# Reading a nanobody interface one mutant at a time

Target, peptidase inhibitor family I36 (the sequence may be one domain of it): MFIPRTKIRGAATAAAMAATLIGLGAGTAGAADWPPLQEGGYLYAGSNGSGTVTAVDLDDLGTCHTPSRASLSIQIVSGSRSVVVYSGAGCTGASWASGSLAQSNLPWAALSYRVVPA

Starting nanobody, numbered sequentially along the chain: QVQLQESGGGLVQAGGSLRLSCAASGTIVSINIMGWYRQAPGKERELVAGINPGGSTGYADSVKGRFTISRDNAKNTVYLQMNSLKPEDTAVYYCAVNVQLPNPGSGTKNYWGQGTQVTVSS

The two are predicted to dock like this:
């Protein structure tokens, strides 16, 4: 088993993006709780980049991956790659594509993913 | 639809500075990440810098300490301050934005600018 060393990140302190406006969301600063941006693709087991990270191998095009844990959020900063996540295992069910540049909570818990060209 | 307007490129001597701007307009619910990419002739497009709504930044190693990305969320505008420019920084610079689509659950979409030329002479 090989895990890319682009970045492994522990959970950022709990925070939602809900508090990005000045004077709103006392107690959270929104995106300030996400891990620092870095080149690569990262799926997180928790919201807002929290929890166990799955570092995505952006060079592994088309292969379906079903990690042992569902993902609730994503950061991706890539030149030409997108991650497509799926609600079911084995890249089944509903899908959602990140594009090459994204920081987002997922619309549902994602059980699987693949990498495609952006 | 989202339009991106880049500005601030040009010709500059090595050691000089430039500031790029990119304003996003159109049908926008919110912008998540904004970033700058560059592509030199005969090379692949590479990430230069990215910034999230809360101000967290990431930089390519080749520009750390010389380039600073920032954003003005009220204006939907991202900036790249480029200092200590080198001939190797010569490229077309593209801004990119990740935009939340209007329909919840539809995800996001990336938009790219047309590019602005930066040329650094020896």
């Amino acid at each position: 088993m090989f895990i890319p060393r682009t970045k492994i990140r522990g959970a950022a302190t709990a925070a939602a993006m809900a508090a990005t406006l000045i004077g709103l969301g006392a107690g959270t600063a929104g995106a300030a709780d996400w891990p620092p941006l870095q080149e690569g693709g990262y799926l997180y087991a928790g919201s807002n980049g929290s929890g166990t990270v799955t570092a995505v191998d952006l060079d592994d095009l088309g292969t379906c991956h079903t990690p042992s844990r569902a993902s609730l959020s994503i950061q991706i900063v890539s030149g030409s790659r997108s991650v497509v996540v799926y609600s079911g295992a084995g890249c089944t069910g509903a899908s959602w594509a990140s594009g090459s540049l994204a920081q987002s909570n997922l619309p549902w818990a994602a059980l699987s993913y693949r990498v495609v060209p952006a | 639809q989202v339009q991106l307007q880049e500005s601030g490129g040009g010709l500059v001597q090595a050691g000089g500075s430039l500031r790029l701007s990119c304003a996003a307009s159109g049908t926008i619910v919110s912008i998540n990440i904004m970033g700058w990419y560059r592509q030199a002739p005969g090379k692949e497009r590479e990430l230069v810098a990215g910034i999230n709504p809360g101000g967290s930044t990431g930089y390519a190693d080749s520009v750390k300490g010389r380039f600073t990305i920032s954003r003005d969320n009220a204006k939907n505008t991202v900036y790249l301050q480029m200092n200590s420019l080198k001939p190797e920084d010569t490229a077309v610079y593209y801004c990119a934005v990740n935009v939340q689509l209007p329909n919840p659950g539809s995800g996001t979409k990336n938009y790219w600018g047309q590019g602005t030329q930066v040329t650094v002479s020896s």

Nobody has made or tested any binder described here; the structures and the effects on binding are all computed predictions.

## 1. I51T with N52W

The starting design is the first running best. In its CDR2, N52 rests against the target's L37 and hydrogen-bonds to the target's Q103, while neighboring I51 makes only slight contact with L37. What happens when I51 becomes threonine and N52 becomes tryptophan?

Predicted binding is far weaker, and the running best stays as it was. The model finds no placement of this mutant that it trusts, so no new contacts can be read for either residue. One plausible reason is the loss of asparagine's compact amide, which had reached Q103. The two mutations came together, though, so neither can be blamed alone.

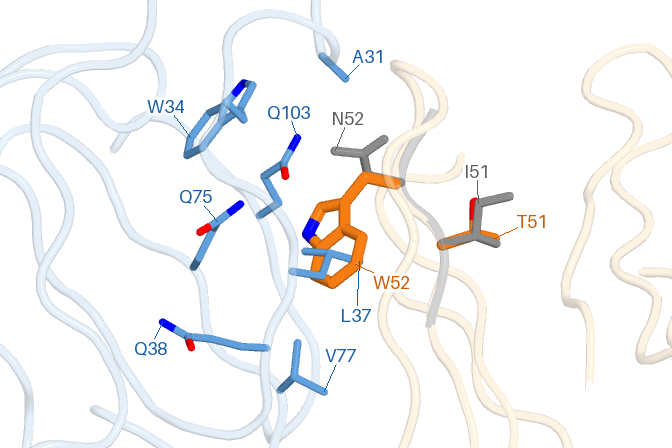
Close-up of I51T and N52W, with the old side chains in gray, the new ones in orange and target residues, including L37, V77 and Q103, in blue. Here and below, any dashes link polar atoms that lie close in one sampled model; the text goes by what most predictions agree on, which may be fewer bonds.

## 2. I51Y with G105S

I51 is mutated again, this time to tyrosine, and G105 in CDR3 becomes serine. In the running best, I51 grazes L37 of the target, and G105 lies lightly against the target's W96 and P107. Can larger, more polar side chains make more of these two marginal positions?

The prediction says no: binding is weaker, and this mutant is set aside. Again the model settles on no reliable pose, so the contacts cannot explain the result. Both mutations add bulk, which may be hard to accommodate, but the pair cannot be separated.

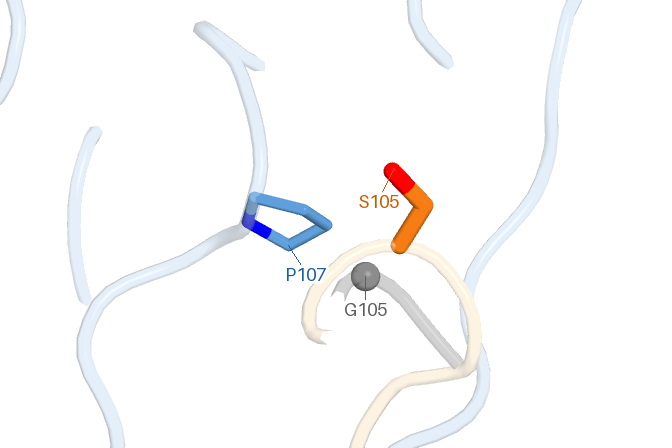
Close-up of G105S beside the target's P107.

## 3. I33V with S106A

I33 in CDR1 sits against L101, A102 and Q103 of the target. S106 in CDR3 makes a faint contact with the target's W96. The mutant trims both: I33V removes one carbon from a greasy side chain, and S106A removes a hydroxyl. Does the interface miss what was taken away?

Apparently not. Predicted binding is stronger, and both mutations carry forward into a new running best. V33 keeps the same three target neighbors, and A106 still touches W96 only faintly. The contacts therefore don't explain the gain, and this mutant doesn't show which mutation supplies it.

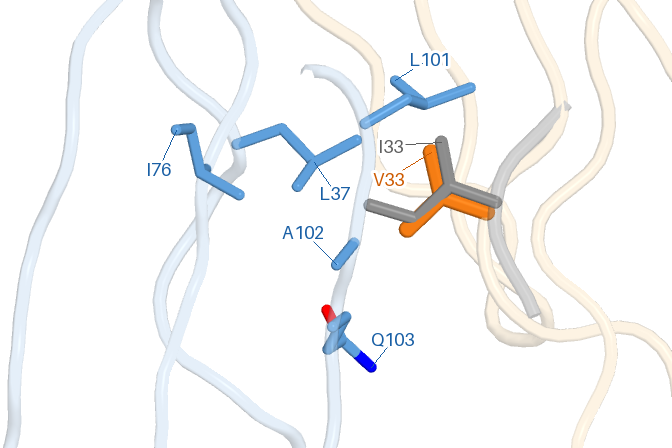
Close-up of I33V near the target's L37, I76, L101, A102 and Q103.

## 4. N110D

In the running best, the side chain of N110, in CDR3, hydrogen-bonds to the backbone of the target's L101. Aspartate is almost the same size but carries a negative charge. Is the charge welcome here?

Taken alone, this mutation gives weaker predicted binding, and the running best is kept. Yet D110 is well occupied: it sits against G99 and hydrogen-bonds to S100, both side chain and backbone. Elsewhere, the binder's Y37 and R45 gain hydrogen bonds to the backbone of G79, and the backbone of P104 gains one to W96. Against that, N32 loses its bond to the backbone of Q103, and S56 loses its bond to the backbone of L37. Those losses may outweigh the gains; a longer list of contacts is not automatically a better interface.

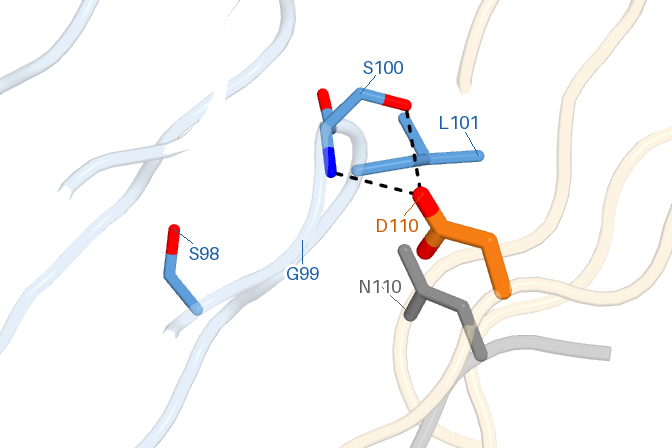
Close-up of N110D near the target's S98, G99, S100 and L101.

## 5. N98S

N98, also in CDR3, lies against the target's L101 and A102 and hydrogen-bonds to the backbone of L101. Serine is polar too, but shorter. Is polarity enough, or does length matter?

Weaker predicted binding is the result, so N98 stays. S98 makes only light contact with L101 and A102, and its hydrogen bond to the target is gone. The binder's N52 also loses its bond to Q103. The likely reason is reach: serine's smaller side chain does not replace what asparagine was doing.

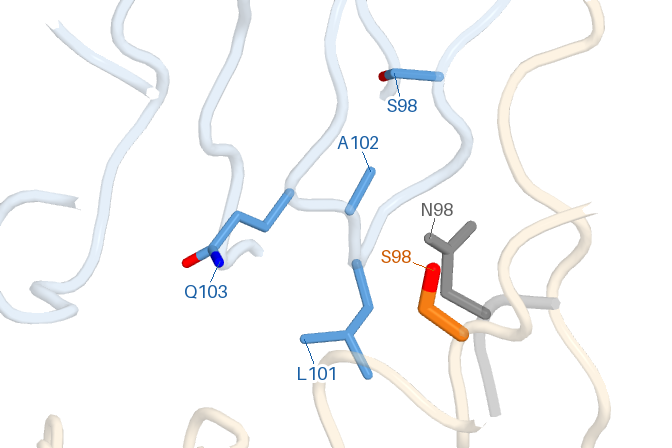
Close-up of N98S near the target's S98, L101, A102 and Q103.

## 6. G107E

G107 in CDR3 has no side chain and only brushes W96 and P107 of the target. Glutamate brings length and a negative charge. Could it find a partner?

It finds none in the model. Predicted binding is weaker, and the mutant is not carried forward. E107 makes slight contact with W96 and no longer touches P107, while N32, over in CDR1, loses its hydrogen bond to the backbone of Q103. A charged side chain placed beside largely nonpolar neighbors, with nothing to pair with, probably gains little.

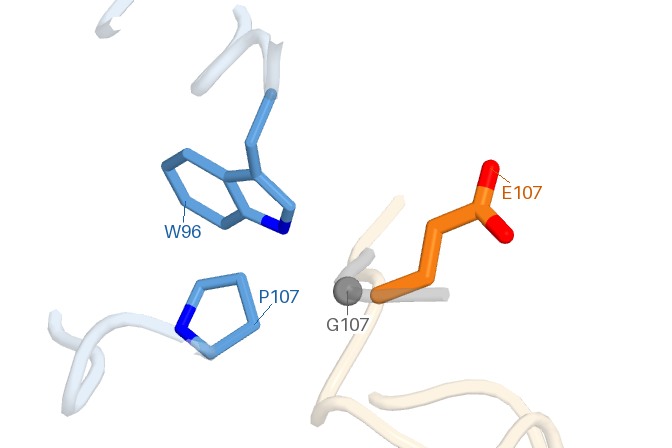
Close-up of G107E near the target's W96 and P107.

## 7. G50I with N110G

G50, at the start of CDR2, touches L37 only slightly. N110 still holds its hydrogen bond to the backbone of L101. This mutant adds a greasy side chain at the first position (G50I) and removes a polar one at the second (N110G). Is that a good exchange?

By prediction it is not: binding is weaker and the running best stands. I50 does settle against L37 and V77, but G110 has no lasting contact with the target. The whole pose shifts, and N52 and S56 lose their hydrogen bonds to Q103 and to the backbone of L37. The new nonpolar contact probably does not repay the lost polar ones, though the share due to each mutation is unknown.

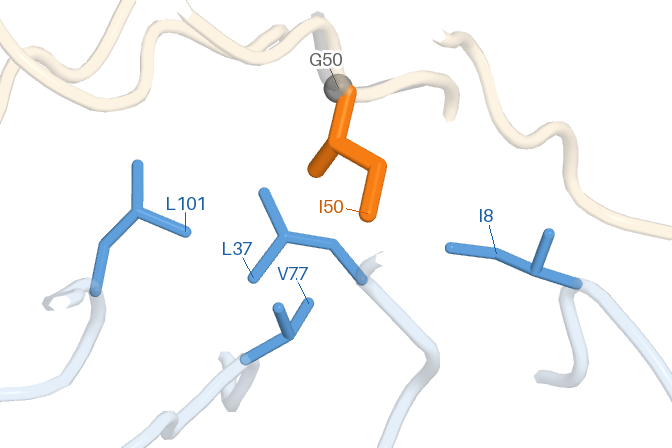
Close-up of G50I near the target's I8, L37, V77 and L101.

## 8. G58F with N110D

N110D returns, now alongside G58F. G58, near the end of CDR2, makes slight contact with L37, and N110 bonds to the backbone of L101 as before. Does a large aromatic ring at 58 change the picture?

It seems to. Predicted binding is stronger, and both mutations join the running best. F58 lies against E39 and V77 of the target, while D110 makes light contact with the stretch from S98 to L101. There are costs: L47 gives up its contacts with E39 and V77, and N98 loses its bond to the backbone of L101. Since N110D alone weakened predicted binding in this same background, the improvement depends on F58, probably through its broad nonpolar surface against V77. G58F without N110D was not tried.

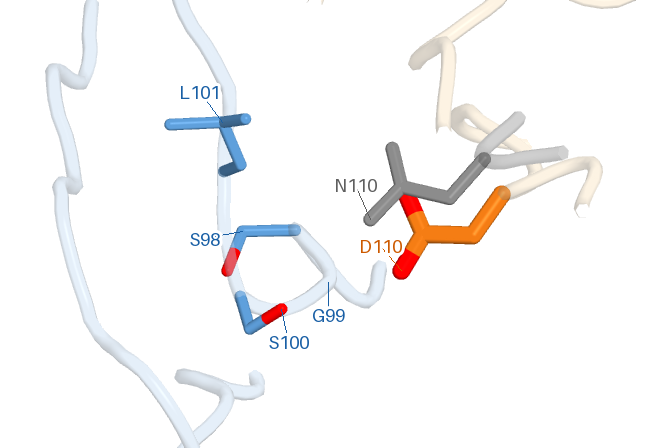
Close-up of N110D near the target's S98, G99, S100 and L101.

## 9. M34S

M34 in CDR1 makes a slight contact with the target's L101. Serine is smaller and polar. Does the interface need methionine's greasy bulk?

The model gets along without it: predicted binding is stronger, and M34S is carried forward. S34 touches L101 as lightly as methionine did. The one listed gain is elsewhere, where the backbone of the binder's T108 now hydrogen-bonds to S104. That may help, but the contacts don't show how a change at 34 would bring it about.

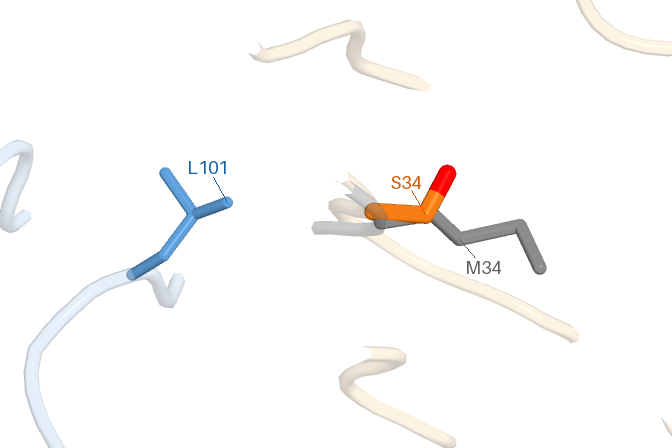
Close-up of M34S near the target's L101.

## 10. S56V

In the running best, S56 in CDR2 sits against P36 of the target, and its side chain hydrogen-bonds to the backbone of L37. Valine is only a little larger but cannot form hydrogen bonds through its side chain. With nonpolar residues nearby, could valine do as well?

Far from it: predicted binding is much weaker, and S56 is retained. V56 holds no steady contact with the target. Two more hydrogen bonds disappear, from Y37 to the backbone of S78 and from the backbone of T108 to S104. The likeliest cause is the missing hydroxyl, which nothing in valine replaces.

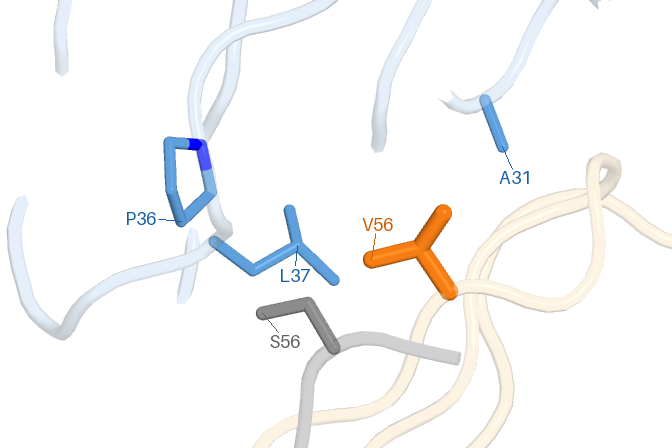
Close-up of S56V near the target's A31, P36 and L37.

## 11. T57W

Next door, T57 makes only slight contact with L37. Tryptophan offers a far larger, aromatic surface. Can it turn a marginal position into a strong one?

This mutant is predicted to bind far more weakly, and the running best does not change. W57 still touches L37 only lightly, yet the pose shifts. N98 of the binder gains contact with L101 and hydrogen bonds to the backbone of the target's S98 and L101. In exchange, Y37 loses its bond to S100, L47 its contact with L101, and S56 its contact with P36. Tryptophan's size is the probable culprit, displacing neighbors without earning contacts of its own.

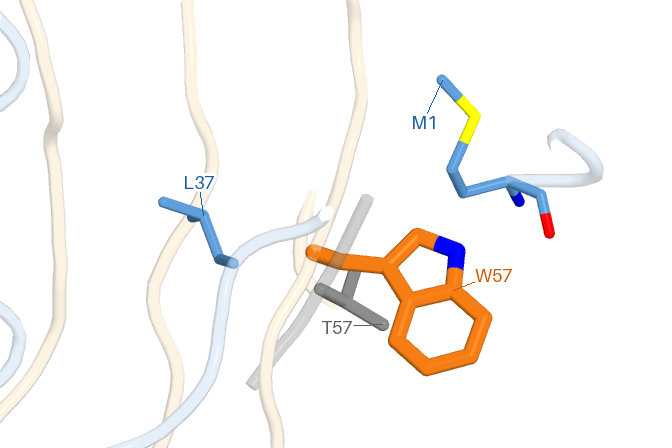
Close-up of T57W near the target's M1 and L37.

## 12. N32S

N32 in CDR1 looks busy: it lies against Q103 of the target and hydrogen-bonds to both its side chain and its backbone. Serine is smaller and has less to offer. Will the loss show?

Predicted binding is stronger, and N32S enters the running best. S32 keeps just the hydrogen bond to the backbone of Q103. Fewer contacts accompany a better prediction here, and the contacts do not say why.

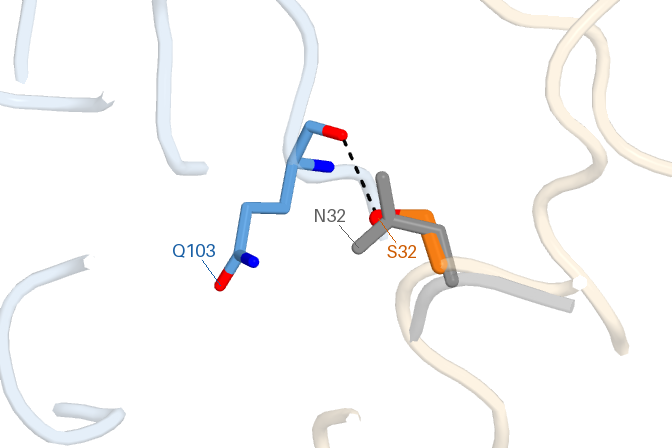
Close-up of N32S near the target's Q103.

## 13. V33I

V33 in CDR1 now sits against L37, L101, A102 and Q103. The mutation V33I restores the isoleucine of the starting design, with no other change. Does one extra carbon matter?

It does in the model. Predicted binding is weaker, and valine stays. I33 touches the same four target residues, so the contact list shows no difference. The spot may simply be too snug for the larger side chain. Because this mutation stands alone, it supports valine over isoleucine directly.

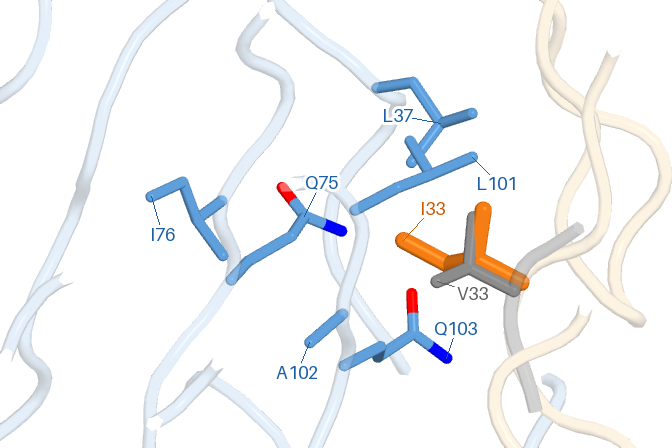
Close-up of V33I near the target's L37, Q75, I76, L101, A102 and Q103.

## 14. V33F with S34T

Position 33 changes again, to phenylalanine, as S34 becomes threonine. V33 has its four target neighbors, and S34 only a slight contact with L101. Would an aromatic ring grip this greasy patch better?

Predicted binding is far weaker, so both mutations are dropped. F33 touches L37, V77 and L101 but loses A102 and Q103, and T34 has no steady contact. The pose shifts: N98 and T108 pick up new contacts, while S32 loses its bond to the backbone of Q103, L47 its contact with S78, and S56 its contact with P36. The ring is probably too large for the site, although threonine's share is not isolated.

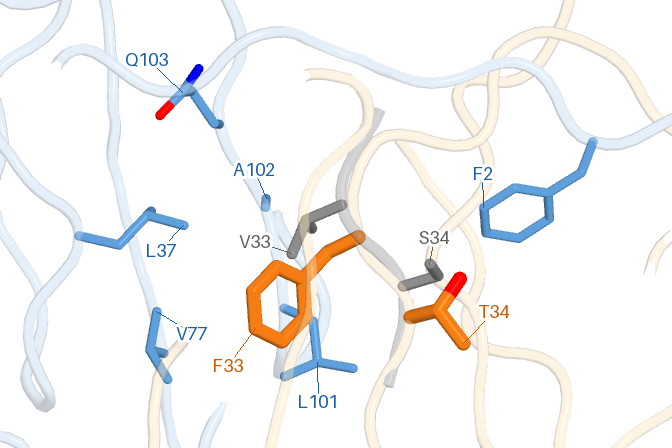
Close-up of V33F and S34T near the target's F2, L37, V77, L101, A102 and Q103.

## 15. N52L

N52 still lies against L37 and hydrogen-bonds to Q103. Leucine is similar in size but nonpolar. Can it hold on by greasy contact alone?

The answer is a large loss: predicted binding is far weaker, and N52 remains. L52 does rest against both L37 and Q103, but it cannot hydrogen-bond through its side chain. The pose shifts, with new contacts for N98 and D110, and with losses for S32, L47 and S56. The missing polar link to Q103 is the likely reason.

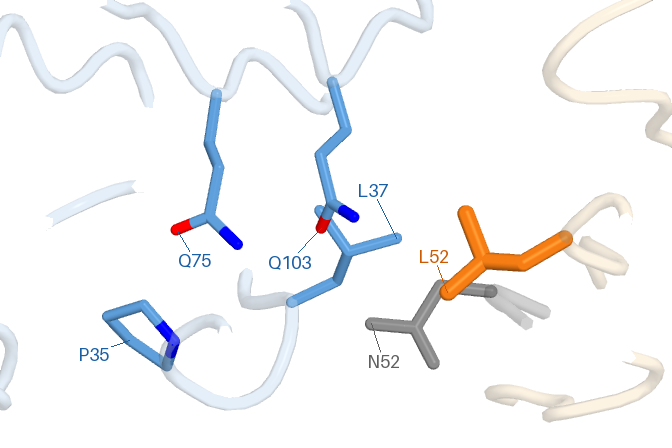
Close-up of N52L near the target's P35, L37, Q75 and Q103.

## 16. N98V

In the current pose, N98 sits against A102 and hydrogen-bonds to the backbone of Q103. Valine keeps some bulk but drops the polarity. Is bulk enough?

Predicted binding is far weaker, and the running best keeps N98. V98 only grazes L101. V33 loses its contact with Q103, Y37 its bond to the backbone of S78, and L47 its contact with V77. Losing the amide probably matters most, since valine cannot make that hydrogen bond.

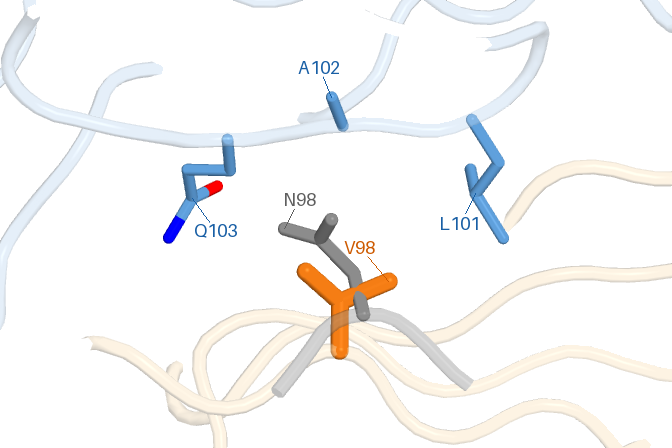
Close-up of N98V near the target's L101, A102 and Q103.

## The overall best

The overall best is the mutant that added N32S. It differs from the starting design by N32S, I33V, M34S, G58F, S106A and N110D, and its predicted binding is far stronger than the start's.

Final nanobody: QVQLQESGGGLVQAGGSLRLSCAASGTIVSISVSGWYRQAPGKERELVAGINPGGSTFYADSVKGRFTISRDNAKNTVYLQMNSLKPEDTAVYYCAVNVQLPNPGAGTKDYWGQGTQVTVSS

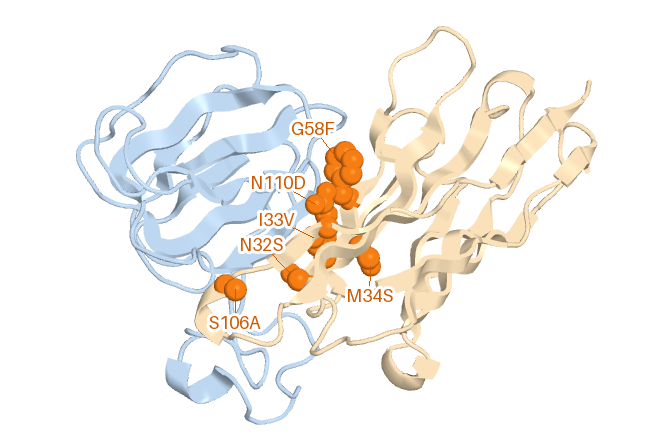
The whole final complex, with the target in pale blue, the binder in pale orange and the side chains that differ from the start shown as orange spheres.

## What this target wants from a binder

The predictions favor a binder that meets the target's L101 to S104 strand, and the region around P36 and L37, with small or medium side chains that combine nonpolar contact with well-placed hydrogen bonds.

Three polar positions carry much of the interface. Position 52 favors asparagine, which reaches Q103; leucine fails there, as does tryptophan in a paired mutant. Position 98 also favors asparagine, with serine weaker and valine far weaker. Position 56 favors serine, which bonds to the backbone of L37.

Position 33 wants a compact nonpolar side chain: valine beats isoleucine, and phenylalanine does badly in a pair. Serine does well at 32 and 34. An aromatic ring suits position 58, beside V77 and E39, at least together with D110; aspartate at 110 without that ring is unfavorable. Y37 and L47 also make contacts in the final model, but neither was mutated.

What to avoid is bulk at 57, glutamate at 107, and the exchange of a working hydrogen bond for greasy contact. Counting contacts is a poor guide by itself: some of the better predictions here come with fewer.